# Editing a minibinder against a Chitinophaga DUF2384 protein

The target is a DUF2384 domain-containing protein from Chitinophaga, or possibly one domain of it.

Target sequence: MNLKSDKAKTGAGKKPAAPRKSLTDDMLVSYESIVKMQEMLYSKKIEAARAGVTKEQLTRLKEIFELDYDTLSTLLIVTNRSLHLKKGKDILSRNVSDRIIAIADVFSLGYNVFRERELFHNWLKSPSDDLDGVVPIALLDTFTGIEEVKKRLQRIDAFN

Starting 64-residue minibinder: NEKLKMLQKTLKMLKEQIKILKEMAKEAEEDGDEEKLRETNRILIHVQVAAAEVEIMIDDEEAQ

Structure prediction before any mutation:
Amino acid sequence: MNLKSDKAKTGAGKKPAAPRKSLTDDMLVSYESIVKMQEMLYSKKIEAARAGVTKEQLTRLKEIFELDYDTLSTLLIVTNRSLHLKKGKDILSRNVSDRIIAIADVFSLGYNVFRERELFHNWLKSPSDDLDGVVPIALLDTFTGIEEVKKRLQRIDAFN
Amino acid sequence: NEKLKMLQKTLKMLKEQIKILKEMAKEAEEDGDEEKLRETNRILIHVQVAAAEVEIMIDDEEAQ
Repeated sequence: MNLKSDKAKTGAGKKPAAPRKSLTDDMLVSYESIVKMQEMLYSKKIEAARAGVTKEQLTRLKEIFELDYDTLSTLLIVTNRSLHLKKGKDILSRNVSDRIIAIADVFSLGYNVFRERELFHNWLKSPSDDLDGVVPIALLDTFTGIEEVKKRLQRIDAFN
Repeated sequence: NEKLKMLQKTLKMLKEQIKILKEMAKEAEEDGDEEKLRETNRILIHVQVAAAEVEIMIDDEEAQ
């Protein structure tokens, strides 16, 4: 085969850039993909956080997690306006993307413990005596609170 | 401490309920009764949540 004789049309007429598939494209798309996050290596979760989450992915997560924008902006420590200025494929800042991955990991753990999305969402949004009457979702705005919620989920799971 | 003894008795009772519910879930699974299995597992997780809450109350009481 002649290196220059690829007929002028065979290799040159089309450049479909194979879309680069990011790690977050597969892990943040559905309830099922969130459940499977518990099977992910820690290094892959870090890689996803560093690669960043797009606005489109965040919007999908909001629908999966059944959160409103006020709650979401509180958990991510941004304003509603700041979130709405981002568009579809815009990549959110590293700090915000890292929080999204950490919160998604909490939901992943909760879905695996409760085995049903609605049961976990109800627990997450109901006052809890073991948290001094605090609603568990309210703790997810700090990494310390995220760890406390994870510990509670693991304690529930220990009775399995 | 009377509160601690009450909490420990409650936890023991919840653990017994968990054991029974697990046996019921196993039987439903062996019978192929998917509706019964799902119902039993929903009750089971609520009892597990209650047991976890009582454990935390025991830990808090012991730290006094």

The site on the target combines hydrophobic residues, including Phe114, Leu119, Trp123, Ile156 and Phe159, with Arg152, Arg155 and an acidic loop spanning Asp129 to Asp132. The binder meets it mainly through its second helix, where all the edits fall. Every structure and binding outcome here is computed, not measured.

## Candidate 1: E53Q and I56V

The binder's Glu53 hydrogen-bonds to the backbone of target Asp129, close to the negative charges of Asp129 and Asp130. Its Ile56 rests against target Asp130, Arg152 and Arg155.

The pair comes out ahead in the prediction and becomes the current lead. Gln53 lies against Asp130, while Val56 keeps the same partners. Relief of charge repulsion may explain the gain, though neither edit is tested alone.

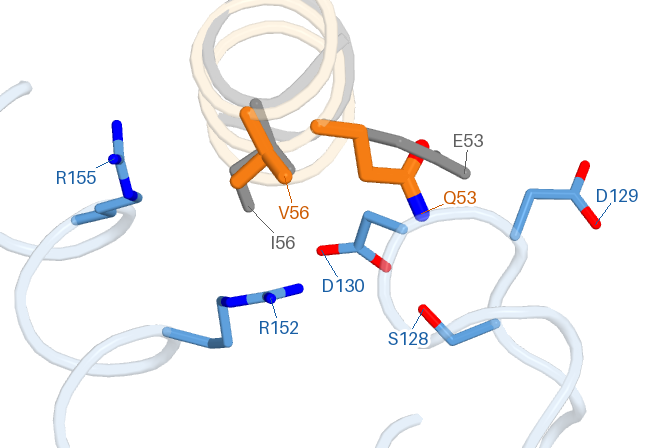
E53Q and I56V near target Asp129, Asp130, Arg152 and Arg155, with old side chains gray, new ones orange and target residues blue. The close-ups each come from a single predicted structure, whose polar contacts are dashed; the description keeps to bonds found in a majority of the models.

## Candidate 2: A51N and A52E

Both edits replace binder alanines with larger, polar residues. Ala51 touches target Phe159, and Ala52 sits against target Arg155 and Ile156.

The calculation strongly disfavors this candidate, giving it no reliable binding position. Crowding or burial of polar groups could be responsible, at either site.

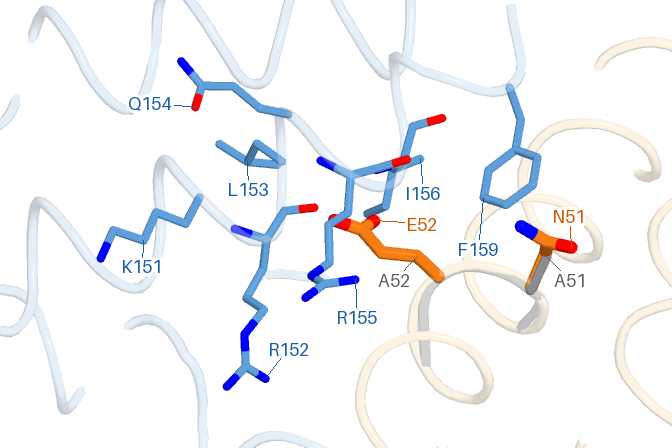
A51N and A52E overlaid on the lead's complex, near target Arg155, Ile156 and Phe159.

## Candidate 3: I45V and Q48P

Binder Ile45 contacts target Val113 and Phe114. Gln48 leans on target Phe159 and hydrogen-bonds to its backbone and to Asn160.

Predicted affinity is far lower. Val45 meets Phe114 and Leu119, and Pro48 keeps only Phe159. Binder Leu11 gains Phe159, but Lys22 loses its hydrogen bond there and Arg42 its salt bridge to target Glu116. Proline may distort the helix, although the valine could contribute.

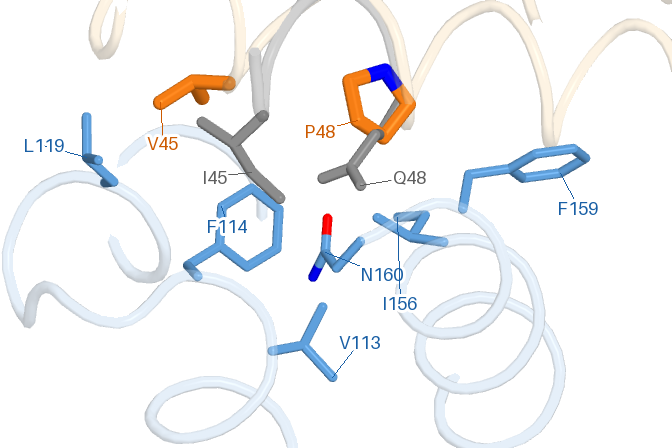
I45V and Q48P beside target Phe114, Leu119, Phe159 and Asn160.

## Candidate 4: I45M

Here only binder Ile45 changes, swapping the branched side chain against target Val113 and Phe114 for a longer, flexible one.

The predicted effect is negative. Met45 touches Phe114 and Leu119, and binder Arg42 no longer packs against target Glu116. Shape seems to matter here, beyond hydrophobicity alone.

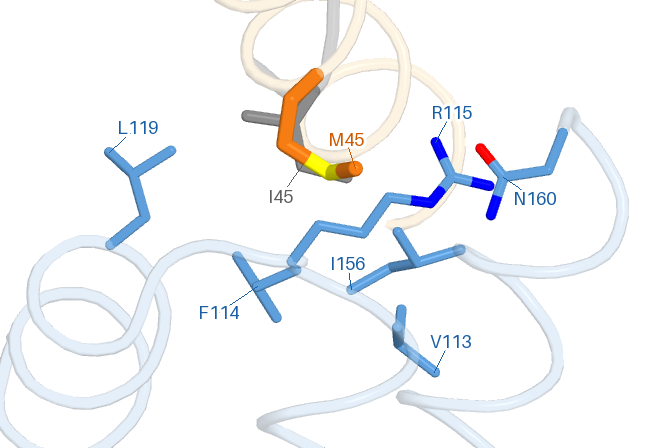
I45M among target Val113, Phe114 and Leu119.

## Candidate 5: V49T and V56K

Binder Val49 nestles among target Phe114, Trp123 and Ile156, while Val56 meets target Asp130, Arg152 and Arg155.

This candidate is predicted to bind much more weakly. Thr49 retains only Ile156 and Lys56 only Arg155, though binder Leu11 picks up target Phe159. A hydroxyl in a hydrophobic patch and a positive charge beside arginines are both plausible costs.

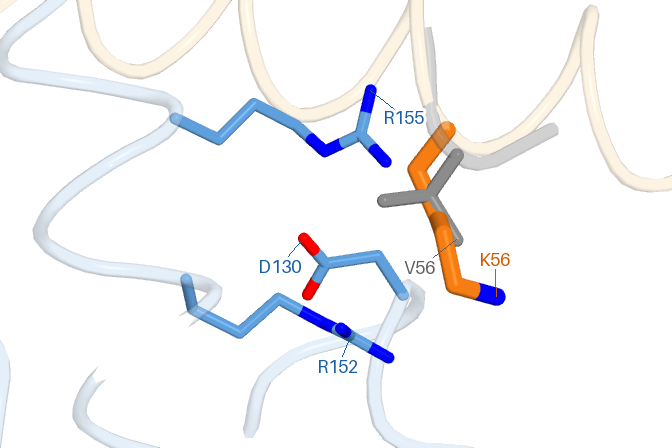
V56K near target Asp130, Arg152 and Arg155.

## Candidate 6: Q48M

Methionine removes the amide of binder Gln48, which lies on target Phe159 and hydrogen-bonds to its backbone and to Asn160.

Predicted affinity is higher, making this the current lead. Met48 packs against Ile156, Phe159 and Asn160. The broader nonpolar contact apparently outweighs the lost hydrogen bonds.

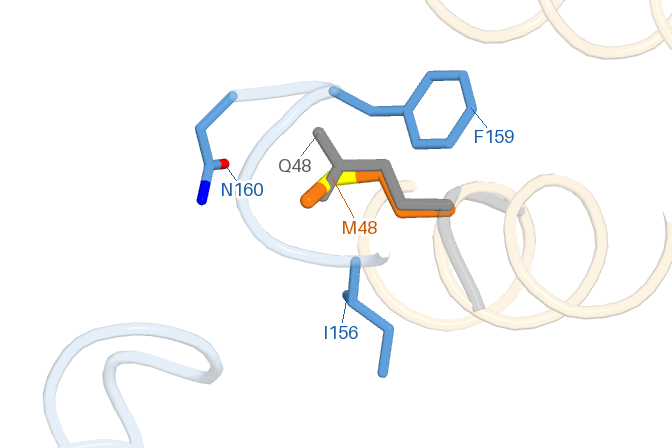
Q48M next to target Ile156, Phe159 and Asn160.

## Candidate 7: M57L and D60R

Neither Met57 nor Asp60 of the binder has a consistent partner on the target.

The calculation favors the pair, and both edits join the current lead. Leu57 touches target Asp130, while Arg60 hydrogen-bonds to that residue's backbone and forms a salt bridge with Asp132. A positive charge should suit this acidic loop, but the leucine may share the credit.

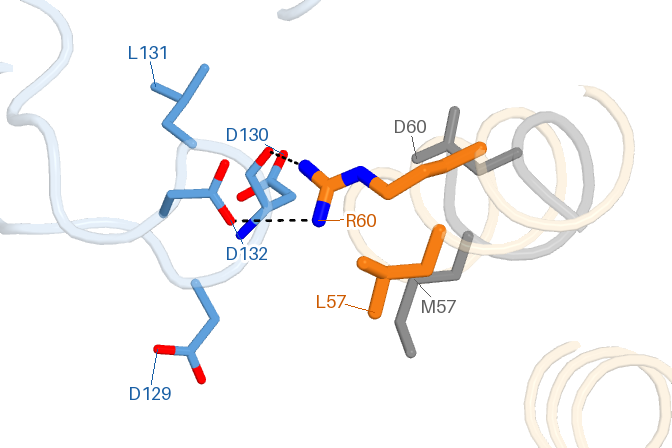
M57L and D60R along the target loop from Asp129 to Asp132.

## Candidate 8: I45Y and A51I

In the current lead, binder Ile45 rests on target Phe114, and Ala51 on target Phe159. Both side chains grow.

The candidate comes out far behind in the prediction. With no dependable complex to inspect, excess bulk at either position is only a guess.

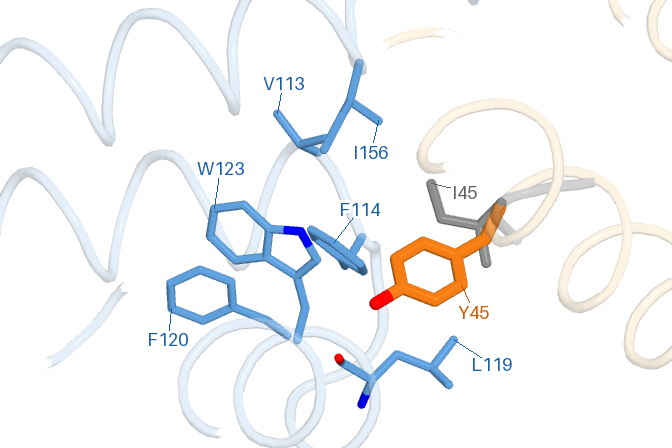
I45Y overlaid on the lead's complex, near target Phe114, Leu119 and Trp123.

## Candidate 9: M48V

Valine shortens binder Met48, which spans target Ile156, Phe159 and Asn160.

Binding is predicted to be weaker. Val48 keeps Ile156 and Phe159 but misses Asn160, while binder Ala52 gains contact with Phe159. Methionine's reach probably helps, and valine is also less suited to a helix.

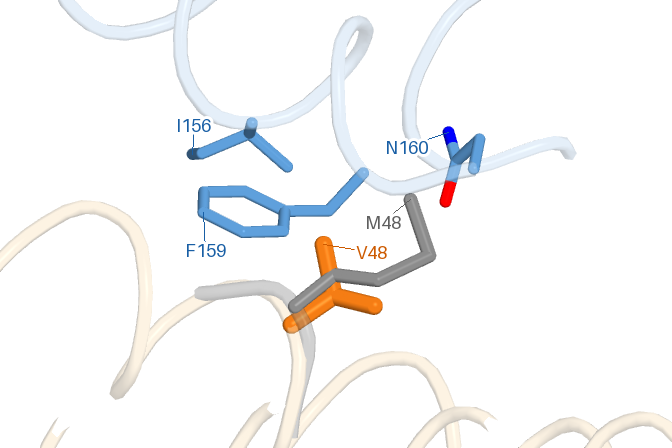
M48V beside target Ile156, Phe159 and Asn160.

## Candidate 10: A52L and R60Y

Binder Ala52 sits against target Arg155 and Ile156, and Arg60 engages target Asp130 and Asp132.

The predicted effect is strongly negative, and the binder's placement becomes uncertain. Leucine may be too large, while tyrosine cannot form the salt bridge. Their effects cannot be separated.

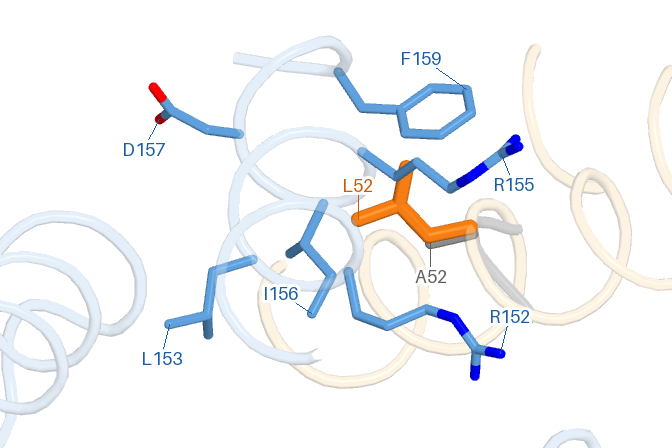
A52L overlaid on the lead's complex, near target Arg155, Ile156 and Phe159.

## Candidate 11: I45F and V49I

These edits enlarge binder Ile45 and Val49, which share target Phe114. Val49 also touches target Trp123 and Ile156.

Predicted affinity is much lower. Phe45 meets Phe114 and Leu119, Ile49 loses Ile156, and binder Arg42 stops packing against target Glu116. Together, the larger residues may prevent the helix from seating closely.

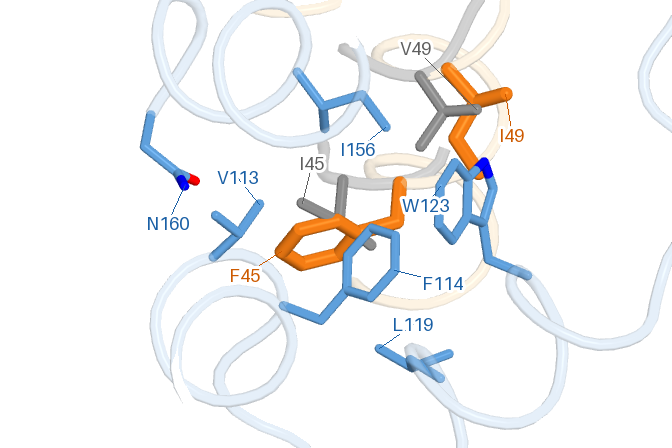
I45F and V49I among target Phe114, Leu119, Trp123 and Ile156.

## Candidate 12: R38L

Binder Arg38 only grazes target Glu116, and leucine removes its charge.

The prediction is essentially unchanged, so the current lead keeps arginine. Leu38 is just as marginal a contact, suggesting that this position contributes little.

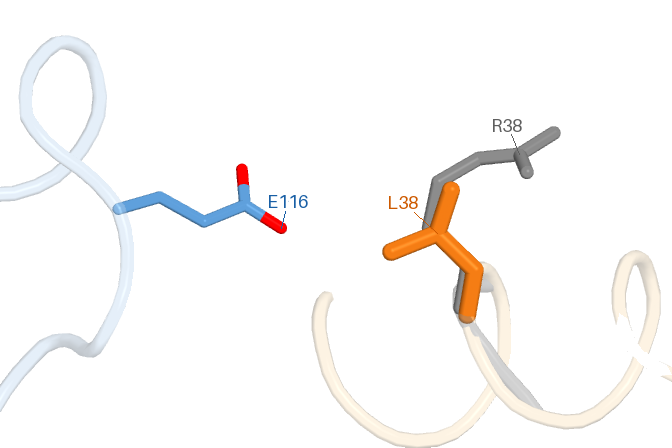
R38L near target Glu116.

## Candidate 13: A52I

Binder Ala52, whose methyl group meets target Arg155 and Ile156, changes on its own.

The candidate falls far behind in the prediction, with no trustworthy placement on the target. This edit alone is enough to cause that, probably because the gap is too narrow for isoleucine.

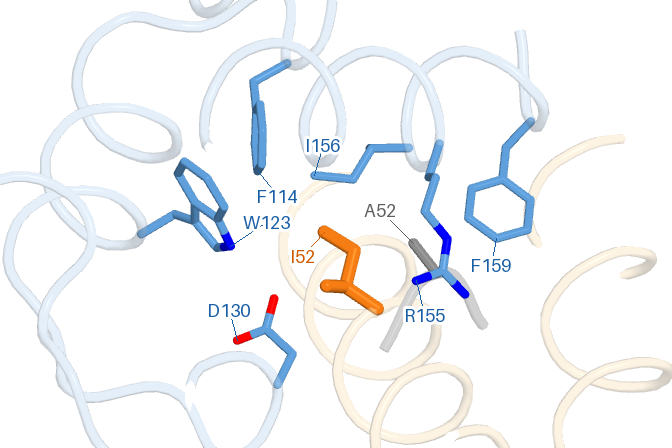
A52I near target Trp123, Arg155, Ile156 and Phe159.

## Candidate 14: M48N and V56Y

Binder Met48 covers target Ile156, Phe159 and Asn160, while Val56 contacts target Asp130, Arg152 and Arg155.

The calculation heavily disfavors the combination. Asn48 keeps Phe159 and hydrogen-bonds to Asn160 but loses Ile156, and Tyr56 loses Arg155. Reduced nonpolar packing and an awkwardly large ring could each play a part.

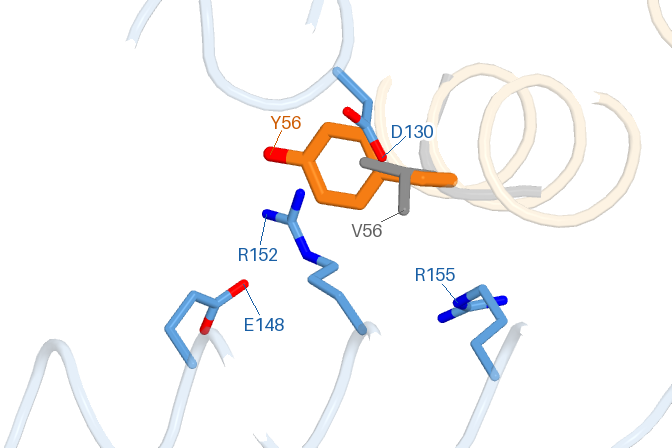
V56Y beside target Asp130, Arg152 and Arg155.

## Candidate 15: R42F

Binder Arg42 lies along target Glu116 and Leu119, forming a salt bridge with the glutamate.

With phenylalanine, the binder is predicted to bind more weakly. Phe42 retains only Leu119, so the ring apparently cannot compensate for the lost charge pairing.

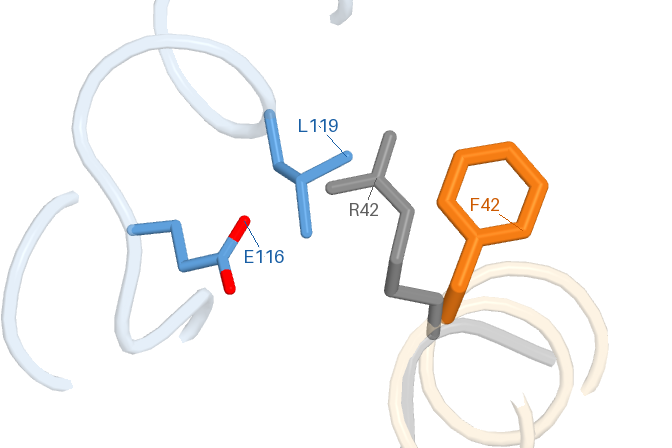
R42F next to target Glu116 and Leu119.

## Candidate 16: A52V and R60L

Hydrophobic, branched residues replace binder Ala52, against target Arg155 and Ile156, and Arg60, paired with target Asp130 and Asp132.

The predicted effect is large and negative. The modelled binder docks differently, with Val52 on target Gln57 and Leu61, and Leu60 on target Ala51. Crowding at 52, the missing salt bridge or both may undermine the original fit.

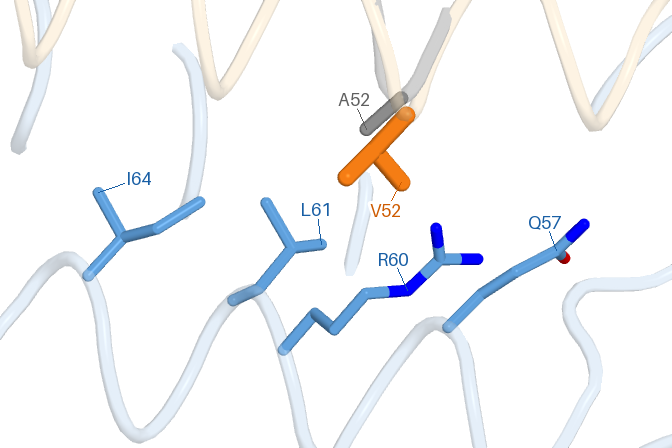
A52V with the two binders overlaid, near target Gln57, Arg60, Leu61 and Ile64.

## Candidate 17: A52S and E55I

Serine adds a hydroxyl to binder Ala52, beside target Arg155 and Ile156. Binder Glu55 forms a salt bridge with Arg155 and touches target Phe159.

Predicted affinity is sharply lower. Ser52 and Ile55 keep the same neighbors, but the salt bridge disappears, as does binder Lys22's hydrogen bond to the backbone of target Asn160. Those losses or a buried hydroxyl could explain the drop.

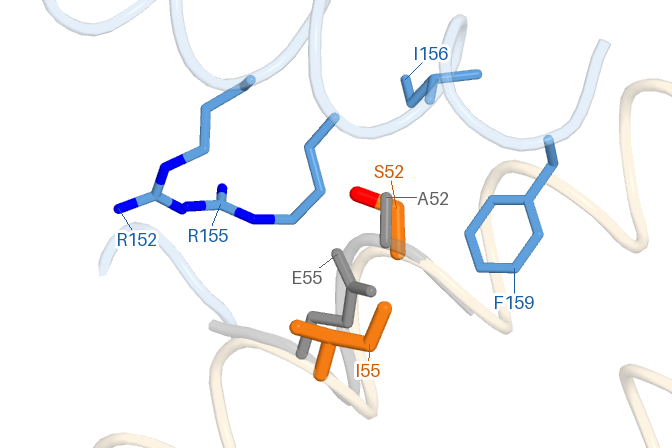
A52S and E55I beside target Arg155, Ile156 and Phe159.

## Candidate 18: V49I and A52I

Binder Val49 contacts target Phe114, Trp123 and Ile156, and Ala52 contacts Arg155 and Ile156.

This pair comes out well behind in the prediction, with no convincing bound arrangement. A52I alone has the same effect, so little can be concluded about V49I.

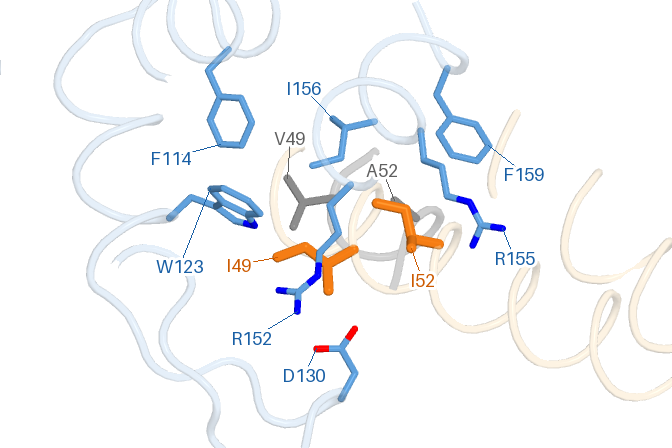
V49I and A52I near target Phe114, Trp123, Arg155 and Ile156.

## The resulting design

The best design is candidate 7, carrying Q48M, E53Q, I56V, M57L and D60R. It is predicted to bind much more tightly than the starting design, and its interface is modelled with confidence.

Final sequence: NEKLKMLQKTLKMLKEQIKILKEMAKEAEEDGDEEKLRETNRILIHVMVAAAQVEVLIDREEAQ

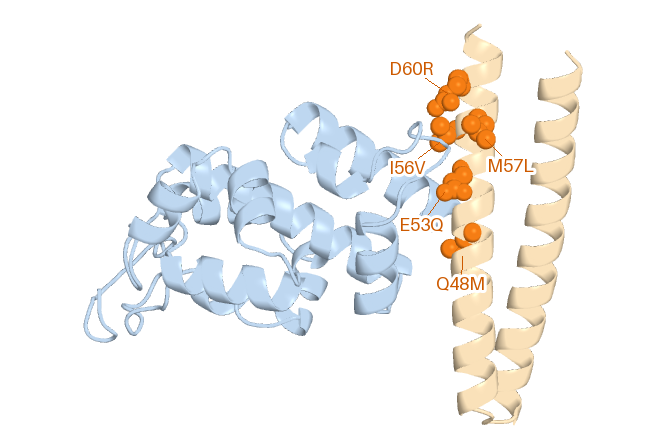
The final complex, with the target pale blue, the binder pale orange and side chains that differ from the start as orange spheres.

## What this target wants

The predictions favor closely fitted nonpolar residues at the center: binder Ile45 on target Phe114, Val49 among Phe114, Trp123 and Ile156, and a long Met48 across Ile156, Phe159 and Asn160. Binder Ala52 appears best left small. Every candidate changing it is strongly disfavored, although only isoleucine is tested alone. Binder Lys15, Ile18 and Ala51 also cover target Phe159, with Lys22 hydrogen-bonding to the backbone there.

Around this center, the predictions favor complementary charges: binder Arg42 with target Glu116, Glu55 and Asp59 with Arg155, and Arg60 with Asp132. Only Arg42's role is tested in isolation. Near target Asp130, the favored set is neutral Gln53, compact Val56 and Leu57.

The calculations argue against extra bulk at binder positions 45 and 52 and against giving up salt bridges. More tentatively, since the evidence comes from paired edits, they discourage proline at 48, polar residues at 49, lysine or tyrosine at 56, and acidic side chains facing the target's acidic loop.